# A minibinder on 8-oxo-dGTP diphosphatase: reading the interface

The target is 8-oxo-dGTP diphosphatase from Desulfatiglans.

Target sequence: MNGRKPHYDVSAGILSEQGRILITRRPEGTHLEGLWEFPGGKQEAGETPEACLKREMMEELGIRVRLERPLATIDHAYASKSVTLHFFLCTREEGRPIARQGQAIRWVTVQELGALPFPPPDLKVIDILMNTFE

Starting minibinder: MKFSDLTEEQRKQFLRLLKRAIDLYDKAGMPMTEEYIRAFSKHILVALGVSNRKEELEAIMEELPEILEEVKKVQ

Computed backbone of the complex, before any changes:
């Protein structure tokens, strides 16, 4: 084995309603407590980025979403792994968002996003959002 | 624009927000890089209503080394 780091594809959604974007935060007591995230998760084997996001939105929040368009694809290298993040603008078709995995849920303006800690690759998405919604 | 042009409340909130993020990342074993600190600092300045003009944000970021020394003093 050549010692290369594992690579993961992740899908995440930008769900905007009434000028606010849905974000989630890991529960207290976890390793990454206090970091905010856009809802989503790792792709499973054979899954397209789009199918992944739809599945994750249902599992995490109990909602069905329509993917409106790709927003950004971001590559990032961590010490132990590399990731490609596939961000989509989406709208909610059914359901009310309910935290099904113990995560905090918040609806925030784009301006409010700037004051919250996100993982490093998400800052690029926040840059895009600040330019898009101004 | 200079960091001293911010109101006292804006400076206090900026320093607290940046300190919290730095501490959070240190606790998680993922210390913030200088590049991340610079980007996040500009996001905070926008969030606090200090400026949304690229030139003004970049001018404040020229003071980042001095600002980071102030961050170390935050309780």
């Amino acid at each position: 084995m050549n010692g290369r780091k594992p690579h993961y594809d992740v899908s995440a959604g930008i769900l905007s309603e009434q000028g606010r974007i849905l974000i989630t935060r890991r529960p207290e007591g976890t390793h990454l407590e206090g970091l905010w995230e856009f809802p989503g998760g790792k792709q499973e084997a054979g899954e397209t980025p789009e199918a992944c996001l739809k599945r994750e939105m249902m599992e995490e929040l109990g909602i069905r979403v329509r993917l409106e368009r790709p927003l950004a694809t971001i590559d990032h290298a961590y010490a132990s792994k590399s990731v490609t993040l596939h961000f989509f603008l989406c709208t909610r078709e059914e359901g009310r968002p309910i935290a099904r995995q113990g995560q905090a849920i918040r609806w925030v303006t784009v301006q409010e996003l700037g004051a919250l800690p996100f993982p490093p690759p998400d800052l690029k998405v926040i840059d895009i959002l600040m330019n898009t919604f101004e | 624009m200079k960091f001293s042009d911010l109101t006292e409340e804006q400076r206090k909130q900026f320093l607290r927000l940046l300190k919290r993020a730095i501490d959070l990342y240190d606790k998680a074993g993922m210390p913030m890089t200088e590049e991340y600190i610079r980007a996040f600092s500009k996001h905070i300045l926008v969030a606090l209503g200090v400026s949304n003009r690229k030139e003004e944000l970049e001018a404040i970021m020229e003071e980042l080394p001095e600002i980071l020394e102030e961050v170390k003093k935050v309780q």

Every structure and every outcome below is computed; nothing here has been measured in an assay.

## Two binder helices against the target

The starting design is the first incumbent. Its Leu24, on helix 1, packs against the target's Leu35 and Pro117. Its His43, on helix 2, packs against Gly114, Leu123, Ile126, Asp127 and Met130. What happens with Leu24Val/His43Phe, which trims one side chain and swaps the other for a purely greasy ring?

The variant is predicted to be severely harmful, and the incumbent stays. The model no longer settles on a placement for the binder, so no new contacts can be read. Phenylalanine is larger than histidine and lacks its polar ring atoms, which may not suit a site that includes Asp127, but the pair cannot show which change matters.

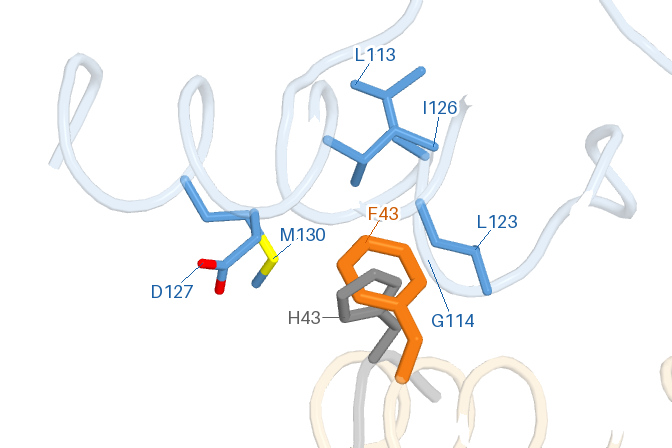
Close-up of His43Phe, old side chain in gray and new one in orange, with the target's Leu113, Gly114, Leu123, Ile126, Asp127 and Met130 in blue. Throughout, dashed lines are the polar contacts of just the one model drawn; the text counts only contacts that most of the models share.

Tyr25, on helix 1, packs on the target's Leu35 and Pro120, and its side chain hydrogen-bonds to the backbone of Phe118. Ala47, on helix 2, packs on Gln111, Gly114 and Ala115, and its backbone hydrogen-bonds to Gln111. Does Tyr25Glu/Ala47Leu keep the binder in place?

Affinity is expected to be greatly reduced, so the incumbent is unchanged. Again the binder has no dependable placement. Glutamate brings a charge where an aromatic ring lay against greasy residues, and leucine is much bulkier than alanine. Either could be at fault.

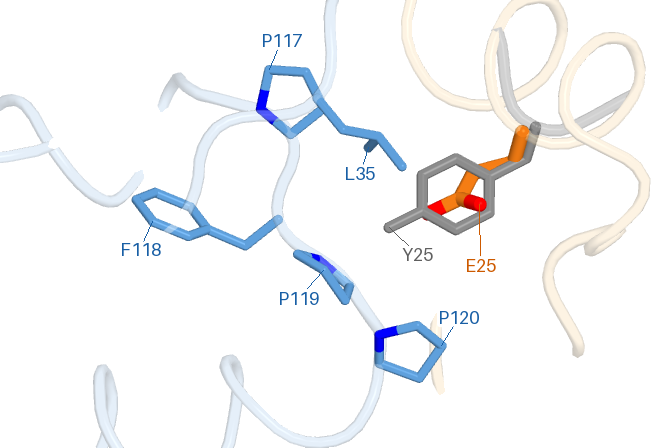
Close-up of Tyr25Glu, the variant laid onto the earlier design's pose, with the target's Leu35, Pro117, Phe118, Pro119 and Pro120.

Leu17, on helix 1, packs on the target's Ala115. Consider Leu17Ile/His43Tyr: one change keeps the size and greasiness almost the same, while the other puts a larger ring in place of histidine. How does the pair fare?

It ranks far lower than the incumbent, which is kept. The predicted placement is too uncertain to show what either new residue touches. The larger ring looks like the more drastic change, but the pair alone cannot prove it.

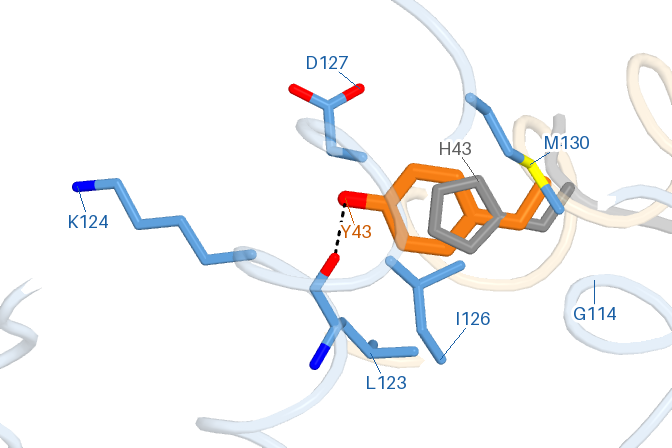
Close-up of His43Tyr, with the target's Gly114, Leu123, Lys124, Ile126, Asp127 and Met130.

Now take His43Tyr by itself. The histidine it replaces packs among Gly114, Leu123, Ile126, Asp127 and Met130 of the target. Is this one change tolerable?

The modelled interface deteriorates badly, and the incumbent keeps its histidine. No trustworthy pose remains, and this time there is no partner to blame. Tyrosine is also aromatic and polar, so its extra size is the likelier problem.

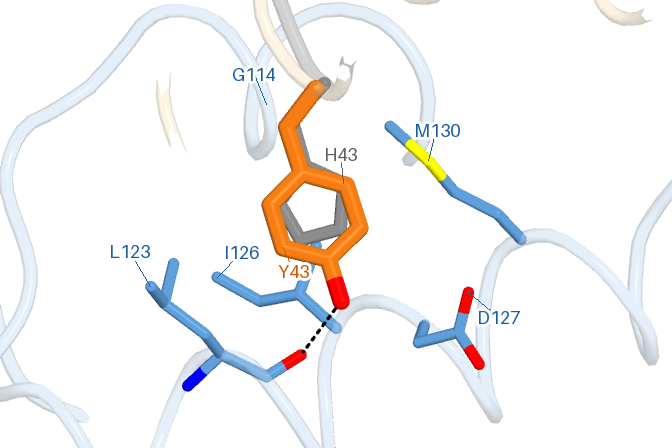
Close-up of His43Tyr as a single change, with the target's Gly114, Leu123, Ile126, Asp127 and Met130.

## The middle of helix 2

Tyr36 packs on the target's Pro120 and Leu123, and its side chain hydrogen-bonds to the backbone of Phe118. Ala47 packs on Gln111, Gly114 and Ala115, with a backbone hydrogen bond to Gln111. What does Tyr36Ala/Ala47Val cost?

Very little: the pair is predicted to be harmless, ranking about level with the incumbent, which is nevertheless retained. Ala36 keeps only a slight touch on Leu123, while Val47 holds all of Ala47's contacts. Valine is only modestly larger than alanine, which may be why it fits. Whether it also offsets the lost tyrosine is unknown.

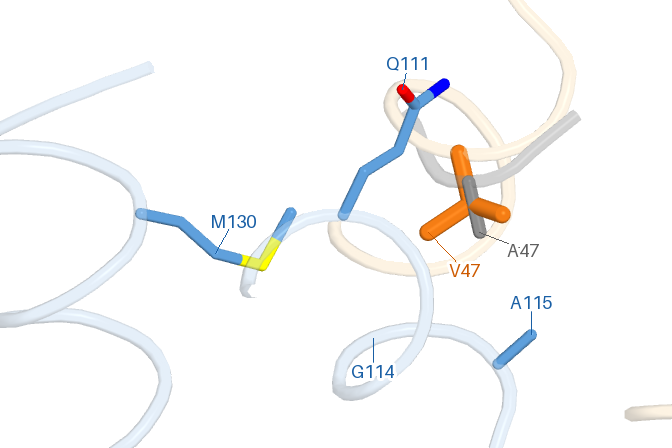
Close-up of Ala47Val, with the target's Gln111, Gly114, Ala115 and Met130.

Ile44 makes just a glancing contact with the target's Gly114, whereas Ala47 packs on Gln111, Gly114 and Ala115 and has its backbone hydrogen bond to Gln111. Can polar side chains serve here, as in Ile44Ser/Ala47Gln?

The variant is expected to reduce affinity drastically, and neither change is carried forward. Gln47 does find partners: its side chain hydrogen-bonds to the backbone of Gln111 and packs on Glu112 and Ala115. Ser44 only brushes Ala115. Elsewhere, Phe40 and His43 lose their packing on Leu123, and His43 also loses Ile126. A plausible reading is that the larger, polar glutamine disturbs its greasy surroundings, though serine may share the blame.

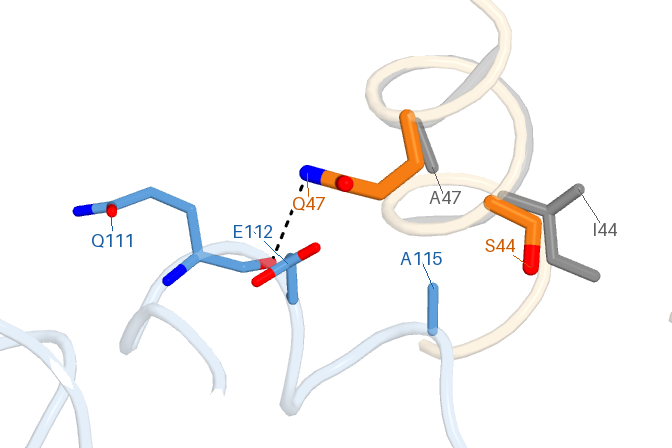
Close-up of Ala47Gln and Ile44Ser, the old binder laid onto the new pose, with the target's Gln111, Glu112 and Ala115.

Tyr25 has its ring on the target's Leu35 and Pro120 and its side-chain hydrogen bond to the backbone of Phe118. Ala47 sits on Gln111, Gly114 and Ala115. Would Tyr25Asn/Ala47Lys preserve enough of this?

No: the variant ranks lower in the predictions, though less dramatically than many, and the incumbent remains. The binder shifts on the target. Asn25 only grazes Leu35, Phe118, Pro119 and Pro120, and Lys47 just reaches Ala115. Met30, Tyr36 and His43 pick up packing on Pro119, Phe118 and Ala115 respectively, but Phe40 and His43 lose Leu123, and His43 loses Ile126. Asparagine has no ring with which to replace tyrosine's broad greasy contact, a likely part of the loss.

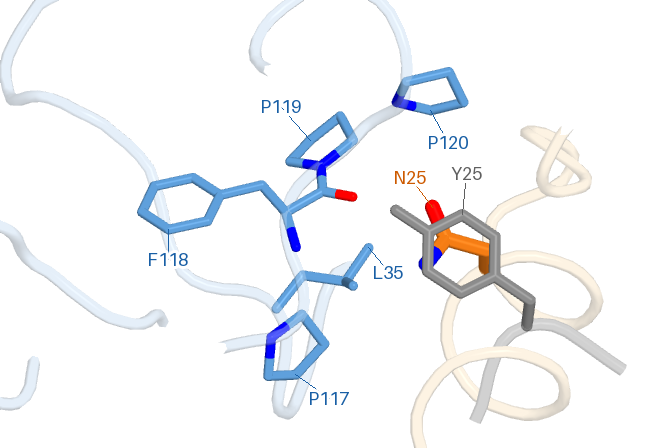
Close-up of Tyr25Asn, with the target's Leu35, Pro117, Phe118, Pro119 and Pro120.

## The loop after helix 2

Gly49, in the loop following helix 2, barely meets the target's Gln111. Ile67, on helix 3, has no steady contact with the target. What should we expect of Gly49Asn/Ile67Val?

The modelled interface improves, and both changes enter the new incumbent. Asn49 hydrogen-bonds to Gln111, while Ala47 gives up its packing on that residue. Val67 remains away from the target. Asparagine offers a polar side chain that glycine lacks, which may help beside polar Gln111, but the contribution of Ile67Val cannot be separated.

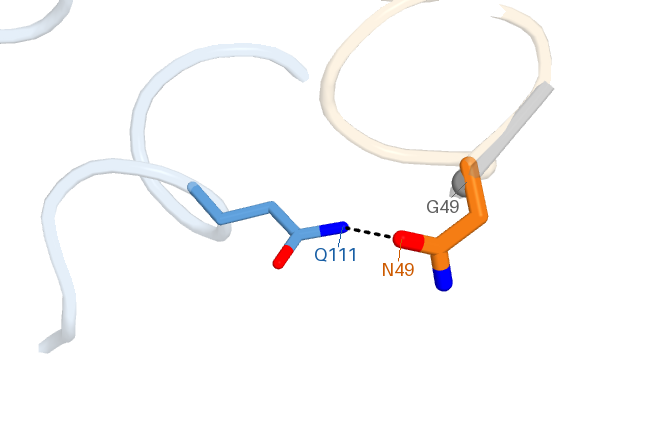
Close-up of Gly49Asn, with the target's Gln111.

## Helix 1, helix 2 and the target's strands

Leu24 now packs on Gly34, Leu35 and Pro117 of the target. Ala28, one turn further along helix 1, lightly touches His31 and Leu32. Does Leu24Asp/Ala28Tyr gain more than it gives away?

The balance is predicted to be harmful, and the incumbent stands. Tyr28 packs on His31 and Leu32, and its side chain hydrogen-bonds to the backbone of Glu33. Asp24, however, has no steady contact with the target. A short charged side chain is a poor stand-in for leucine beside Leu35 and Pro117, so the new tyrosine contacts probably do not make up the loss.

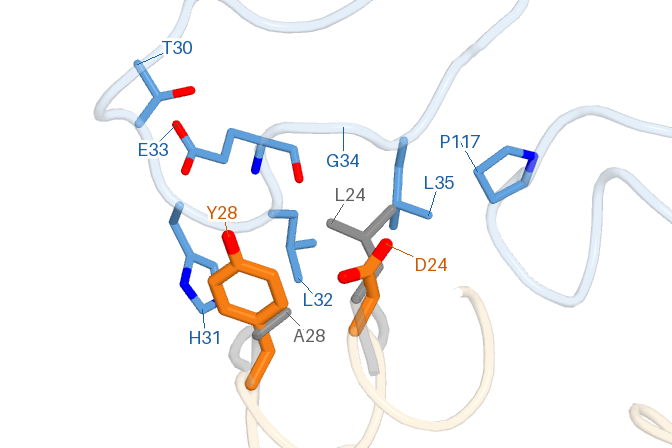
Close-up of Ala28Tyr and Leu24Asp, with the target's Thr30, His31, Leu32, Glu33, Gly34, Leu35 and Pro117.

On helix 2, Tyr36 packs on the target's Pro120 and Leu123 and hydrogen-bonds through its side chain to the backbone of Phe118. Phe40 packs on Leu116, Pro117 and Leu123. One ring loses its hydroxyl and the other becomes more polar in Tyr36Phe/Phe40His. Does that help or hurt?

The pair is expected to enhance affinity and becomes part of the incumbent. Phe36 gives up the hydrogen bond but packs on His76 as well as Pro120 and Leu123. His40 makes only light contact with Gly114, Leu116, Pro117 and Leu123. A greasier ring may suit position 36, but the two changes arrive together and the credit stays shared.

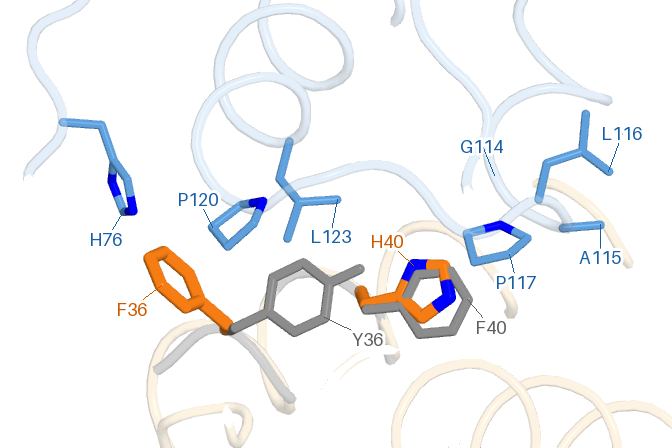
Close-up of Tyr36Phe and Phe40His, with the target's His76, Gly114, Ala115, Leu116, Pro117, Pro120 and Leu123.

## Helix 2 and the lysine of helix 1

Ile44 still barely reaches the target's Gly114, and Ala47 packs on Gly114 and Ala115. Suppose the first keeps its greasy character but changes shape, and the second loses its side chain: Ile44Leu/Ala47Gly. What follows?

The variant is predicted to be very harmful, and the incumbent is unaltered. Leu44 forms a backbone-to-backbone hydrogen bond with Gly114 and packs on Ala115, yet Gly47 merely skims Gln111, Gly114 and Ala115, and Leu17 loses its packing on Ala115. Removing alanine's methyl group plausibly weakens the packing, but the share due to Ile44Leu is unclear.

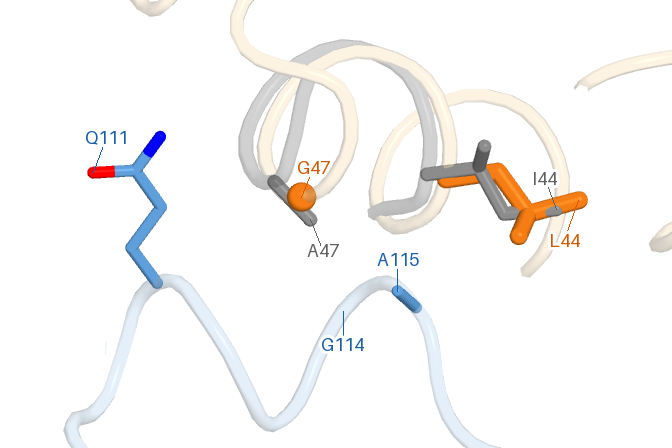
Close-up of Ala47Gly and Ile44Leu, with the target's Gln111, Gly114 and Ala115.

Phe36 packs on the target's His76, Pro120 and Leu123. His43 packs on Gly114, Leu123, Ile126 and Met130 and hydrogen-bonds to Asp127. How would Phe36Thr/His43Glu behave?

It ranks far lower by prediction, leaving the incumbent in place. The model offers no reliable pose to inspect. Glutamate would bring negative charge close to the negatively charged Asp127, a likely source of trouble, while threonine removes a ring; the two effects are not separated.

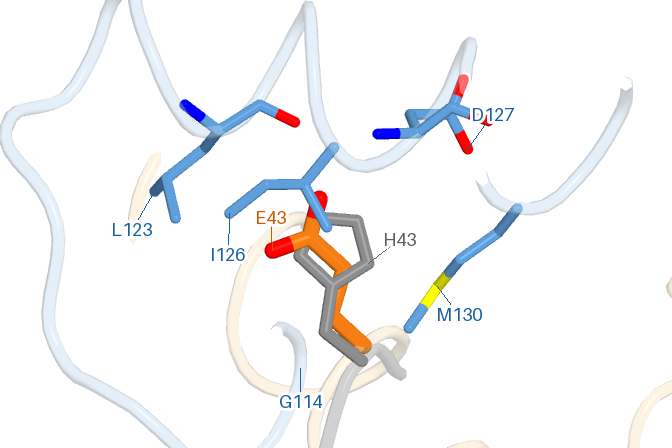
Close-up of His43Glu, with the target's Gly114, Leu123, Ile126, Asp127 and Met130.

Lys27, on helix 1, packs on the target's Glu33 and forms a salt bridge with it. How much does Lys27Ala matter?

The single change is expected to reduce affinity, a plain loss rather than a collapse, so lysine stays in the incumbent. Ala27 has no steady contact with the target. Losing the attraction between opposite charges is the simplest explanation.

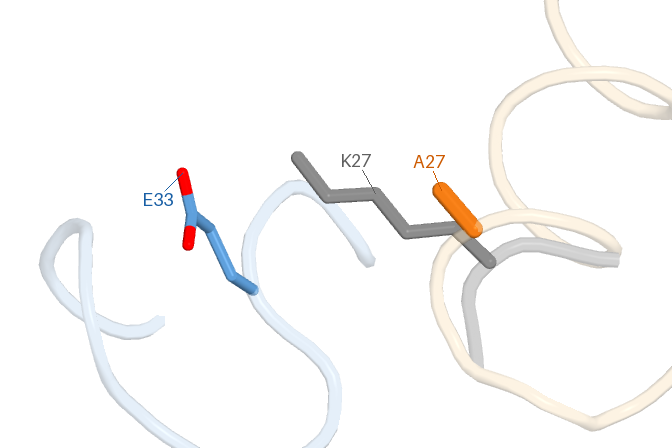
Close-up of Lys27Ala, with the target's Glu33.

Ile44 has only its faint contact with the target's Gly114. Could a longer, charged side chain make better use of the position, as Ile44Lys?

The modelled interface deteriorates severely, and the incumbent keeps isoleucine. Yet the contacts look richer: Lys44's side chain hydrogen-bonds to the backbone of Gly114, His40 packs on Leu123, and Ala47's backbone hydrogen-bonds to Gln111. These contacts do not explain the result. Perhaps a charge is unwelcome where a greasy side chain was supporting the binder itself.

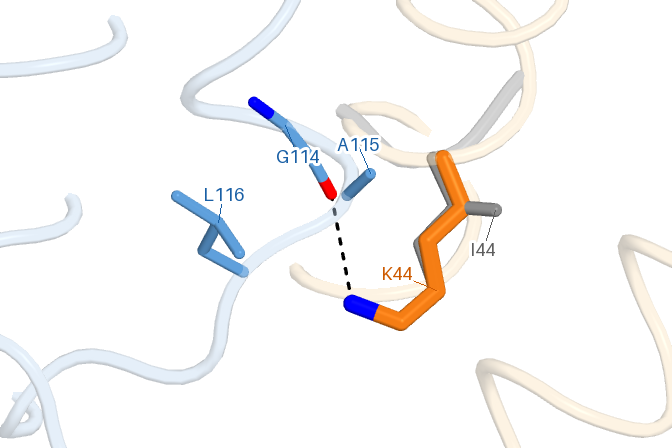
Close-up of Ile44Lys, with the target's Gly114, Ala115 and Leu116.

## Val46 and its neighbours

Val46, on helix 2, packs on the target's Met130, and its backbone hydrogen-bonds to Gln111. Ala47 packs on Gly114 and Ala115. Is there room for two larger greasy side chains, Val46Trp/Ala47Leu?

Apparently not: the variant is predicted to be extremely harmful, and the incumbent holds. The binder's placement becomes unreliable, so the new contacts are unknown. Both replacements are considerably larger, and crowding is a reasonable suspicion, without telling us which one crowds.

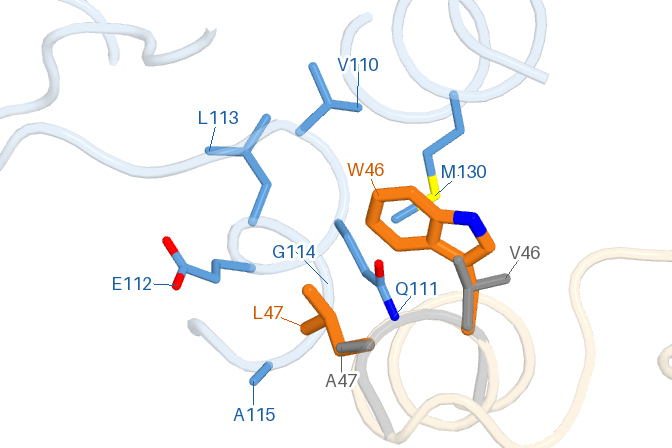
Close-up of Ala47Leu and Val46Trp, the variant laid onto the earlier design's pose, with the target's Val110, Gln111, Glu112, Leu113, Gly114, Ala115 and Met130.

Val46 can also be made smaller and polar. With Val46Ser, what becomes of the packing on Met130 and the backbone hydrogen bond to Gln111?

Affinity is expected to fall steeply, and valine remains in the incumbent. Ser46 retains the backbone hydrogen bond but not the packing on Met130, and Leu17 loses Ala115. Serine is too small and polar to replace valine's greasy contact well, which probably contributes.

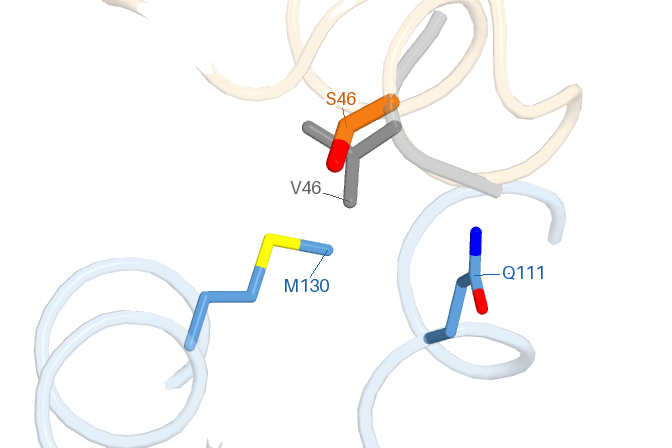
Close-up of Val46Ser, with the target's Gln111 and Met130.

Ala28 lightly touches the target's His31 and Leu32, while His43 packs on Gly114, Leu123, Ile126 and Met130 and hydrogen-bonds to Asp127. What is the outlook for Ala28Gln/His43Tyr?

The variant ranks much lower in the computed comparison, and the incumbent is untouched. No dependable pose emerges. His43Tyr is severely harmful by itself in the starting design, so its larger ring may account for this result too; Ala28Gln remains unjudged.

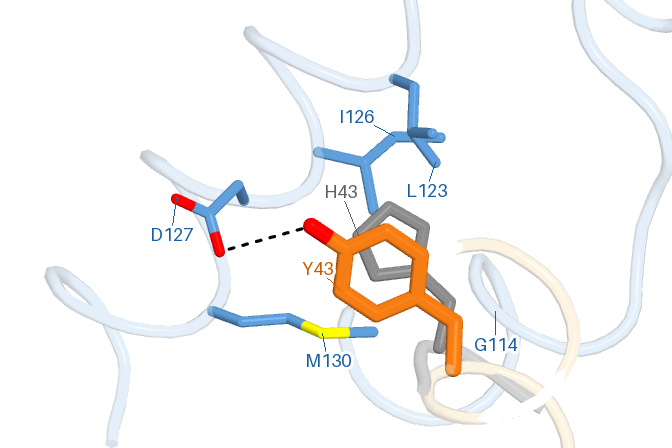
Close-up of His43Tyr, with the target's Gly114, Leu123, Ile126, Asp127 and Met130.

## The loop and helix 2 once more

Ser51, in the loop after helix 2, has no steady contact with the target. Can Ser51Pro make any difference from there?

It is predicted to be helpful, and proline joins the incumbent. Pro51 does not touch the target either, but Ala39 and His40 now pack on Leu123 and Lys42 forms a salt bridge with Asp127, while Asn49 loses its hydrogen bond to Gln111. Proline is stiffer than serine and may steady the loop, though the contacts cannot confirm that.

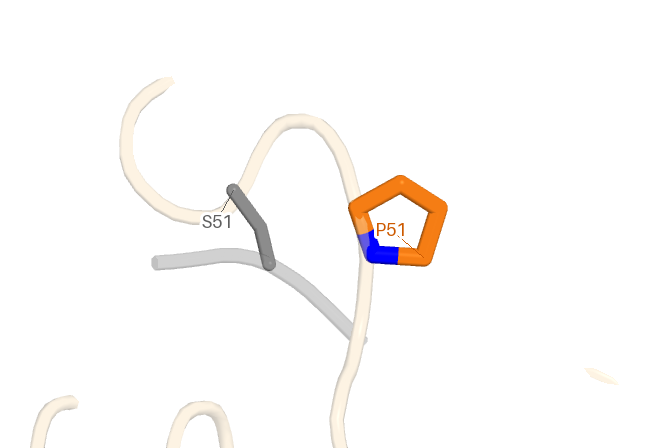
Close-up of Ser51Pro, with no target residue close enough to be drawn.

Ile44 continues to graze the target's Gly114. What if it becomes polar but uncharged, through Ile44Asn?

The change is predicted to be highly harmful, and the incumbent retains Ile44. Asn44 has no steady contact with the target. So slight a lost contact hardly explains so large a drop; asparagine's polarity may instead disturb the binder's own packing.

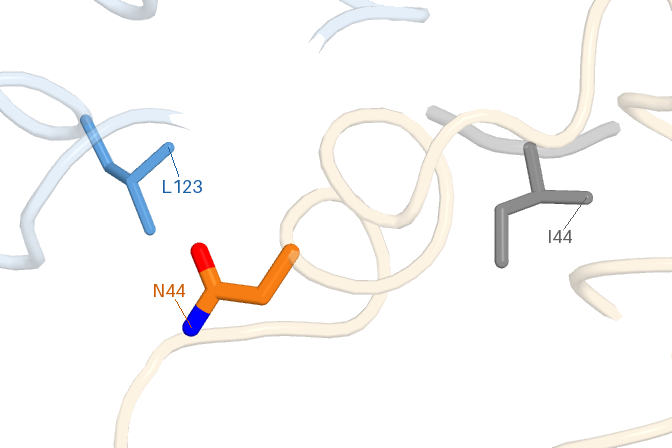
Close-up of Ile44Asn, the old binder laid onto the new pose, with the target's Leu123.

## The final design

The overall best is the incumbent carrying Gly49Asn, Ile67Val, Tyr36Phe, Phe40His and Ser51Pro. It ranks far higher than the starting design in the predictions, and its modelled placement is confident.

Final minibinder: MKFSDLTEEQRKQFLRLLKRAIDLYDKAGMPMTEEFIRAHSKHILVALNVPNRKEELEAIMEELPEVLEEVKKVQ

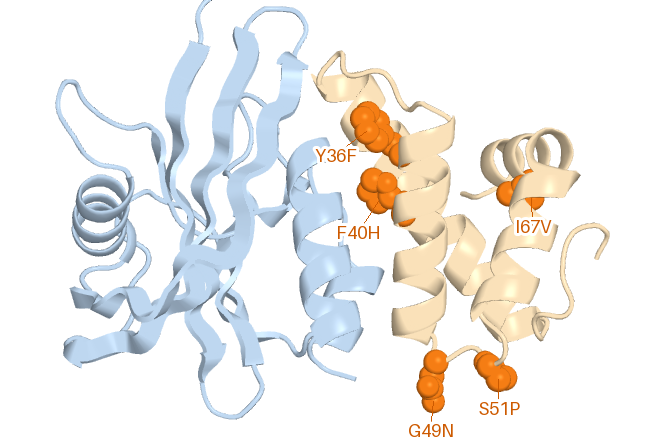
The whole final complex, target in pale blue and binder in pale orange, with the side chains that differ from the start as orange spheres.

## What this target wants from a binder

The predictions favor a greasy helix 1 face with one well-placed positive charge. Leu24 suits Gly34, Leu35 and Pro117; Tyr25 combines an aromatic surface for Leu35, Pro119 and Pro120 with a side-chain hydrogen bond to the backbone of Phe118. Polar or charged replacements at both positions fare worse, always alongside another change. Lys27 has clearer support: removing it alone costs the salt bridge with Glu33 and lowers the ranking.

On helix 2, histidine at position 43 is the choice to protect. It packs on Leu123, Ile126 and Met130 and hydrogen-bonds to Asp127. Tyrosine fails even alone; phenylalanine and glutamate fail in company. Val46 should stay greasy and moderate in size, since serine fails alone and tryptophan fails with a partner. Position 47 favors something small: valine is tolerated beside Tyr36Ala, while leucine, glutamine, lysine and glycine all appear in losing pairs.

Ile44 teaches a different lesson. It barely touches the target, yet lysine and asparagine are each severely harmful there, so a residue's contacts do not reveal its whole value. Phenylalanine at 36 and histidine at 40 are favored as a pair, as are asparagine at 49 and valine at 67. Proline at 51 is favored by itself, despite not touching the target.

The things to avoid, then, are negative charge near Asp127, oversized side chains around positions 43, 46 and 47, polar groups in place of greasy ones at 44 and 46, and trading Leu24 for new contacts nearby.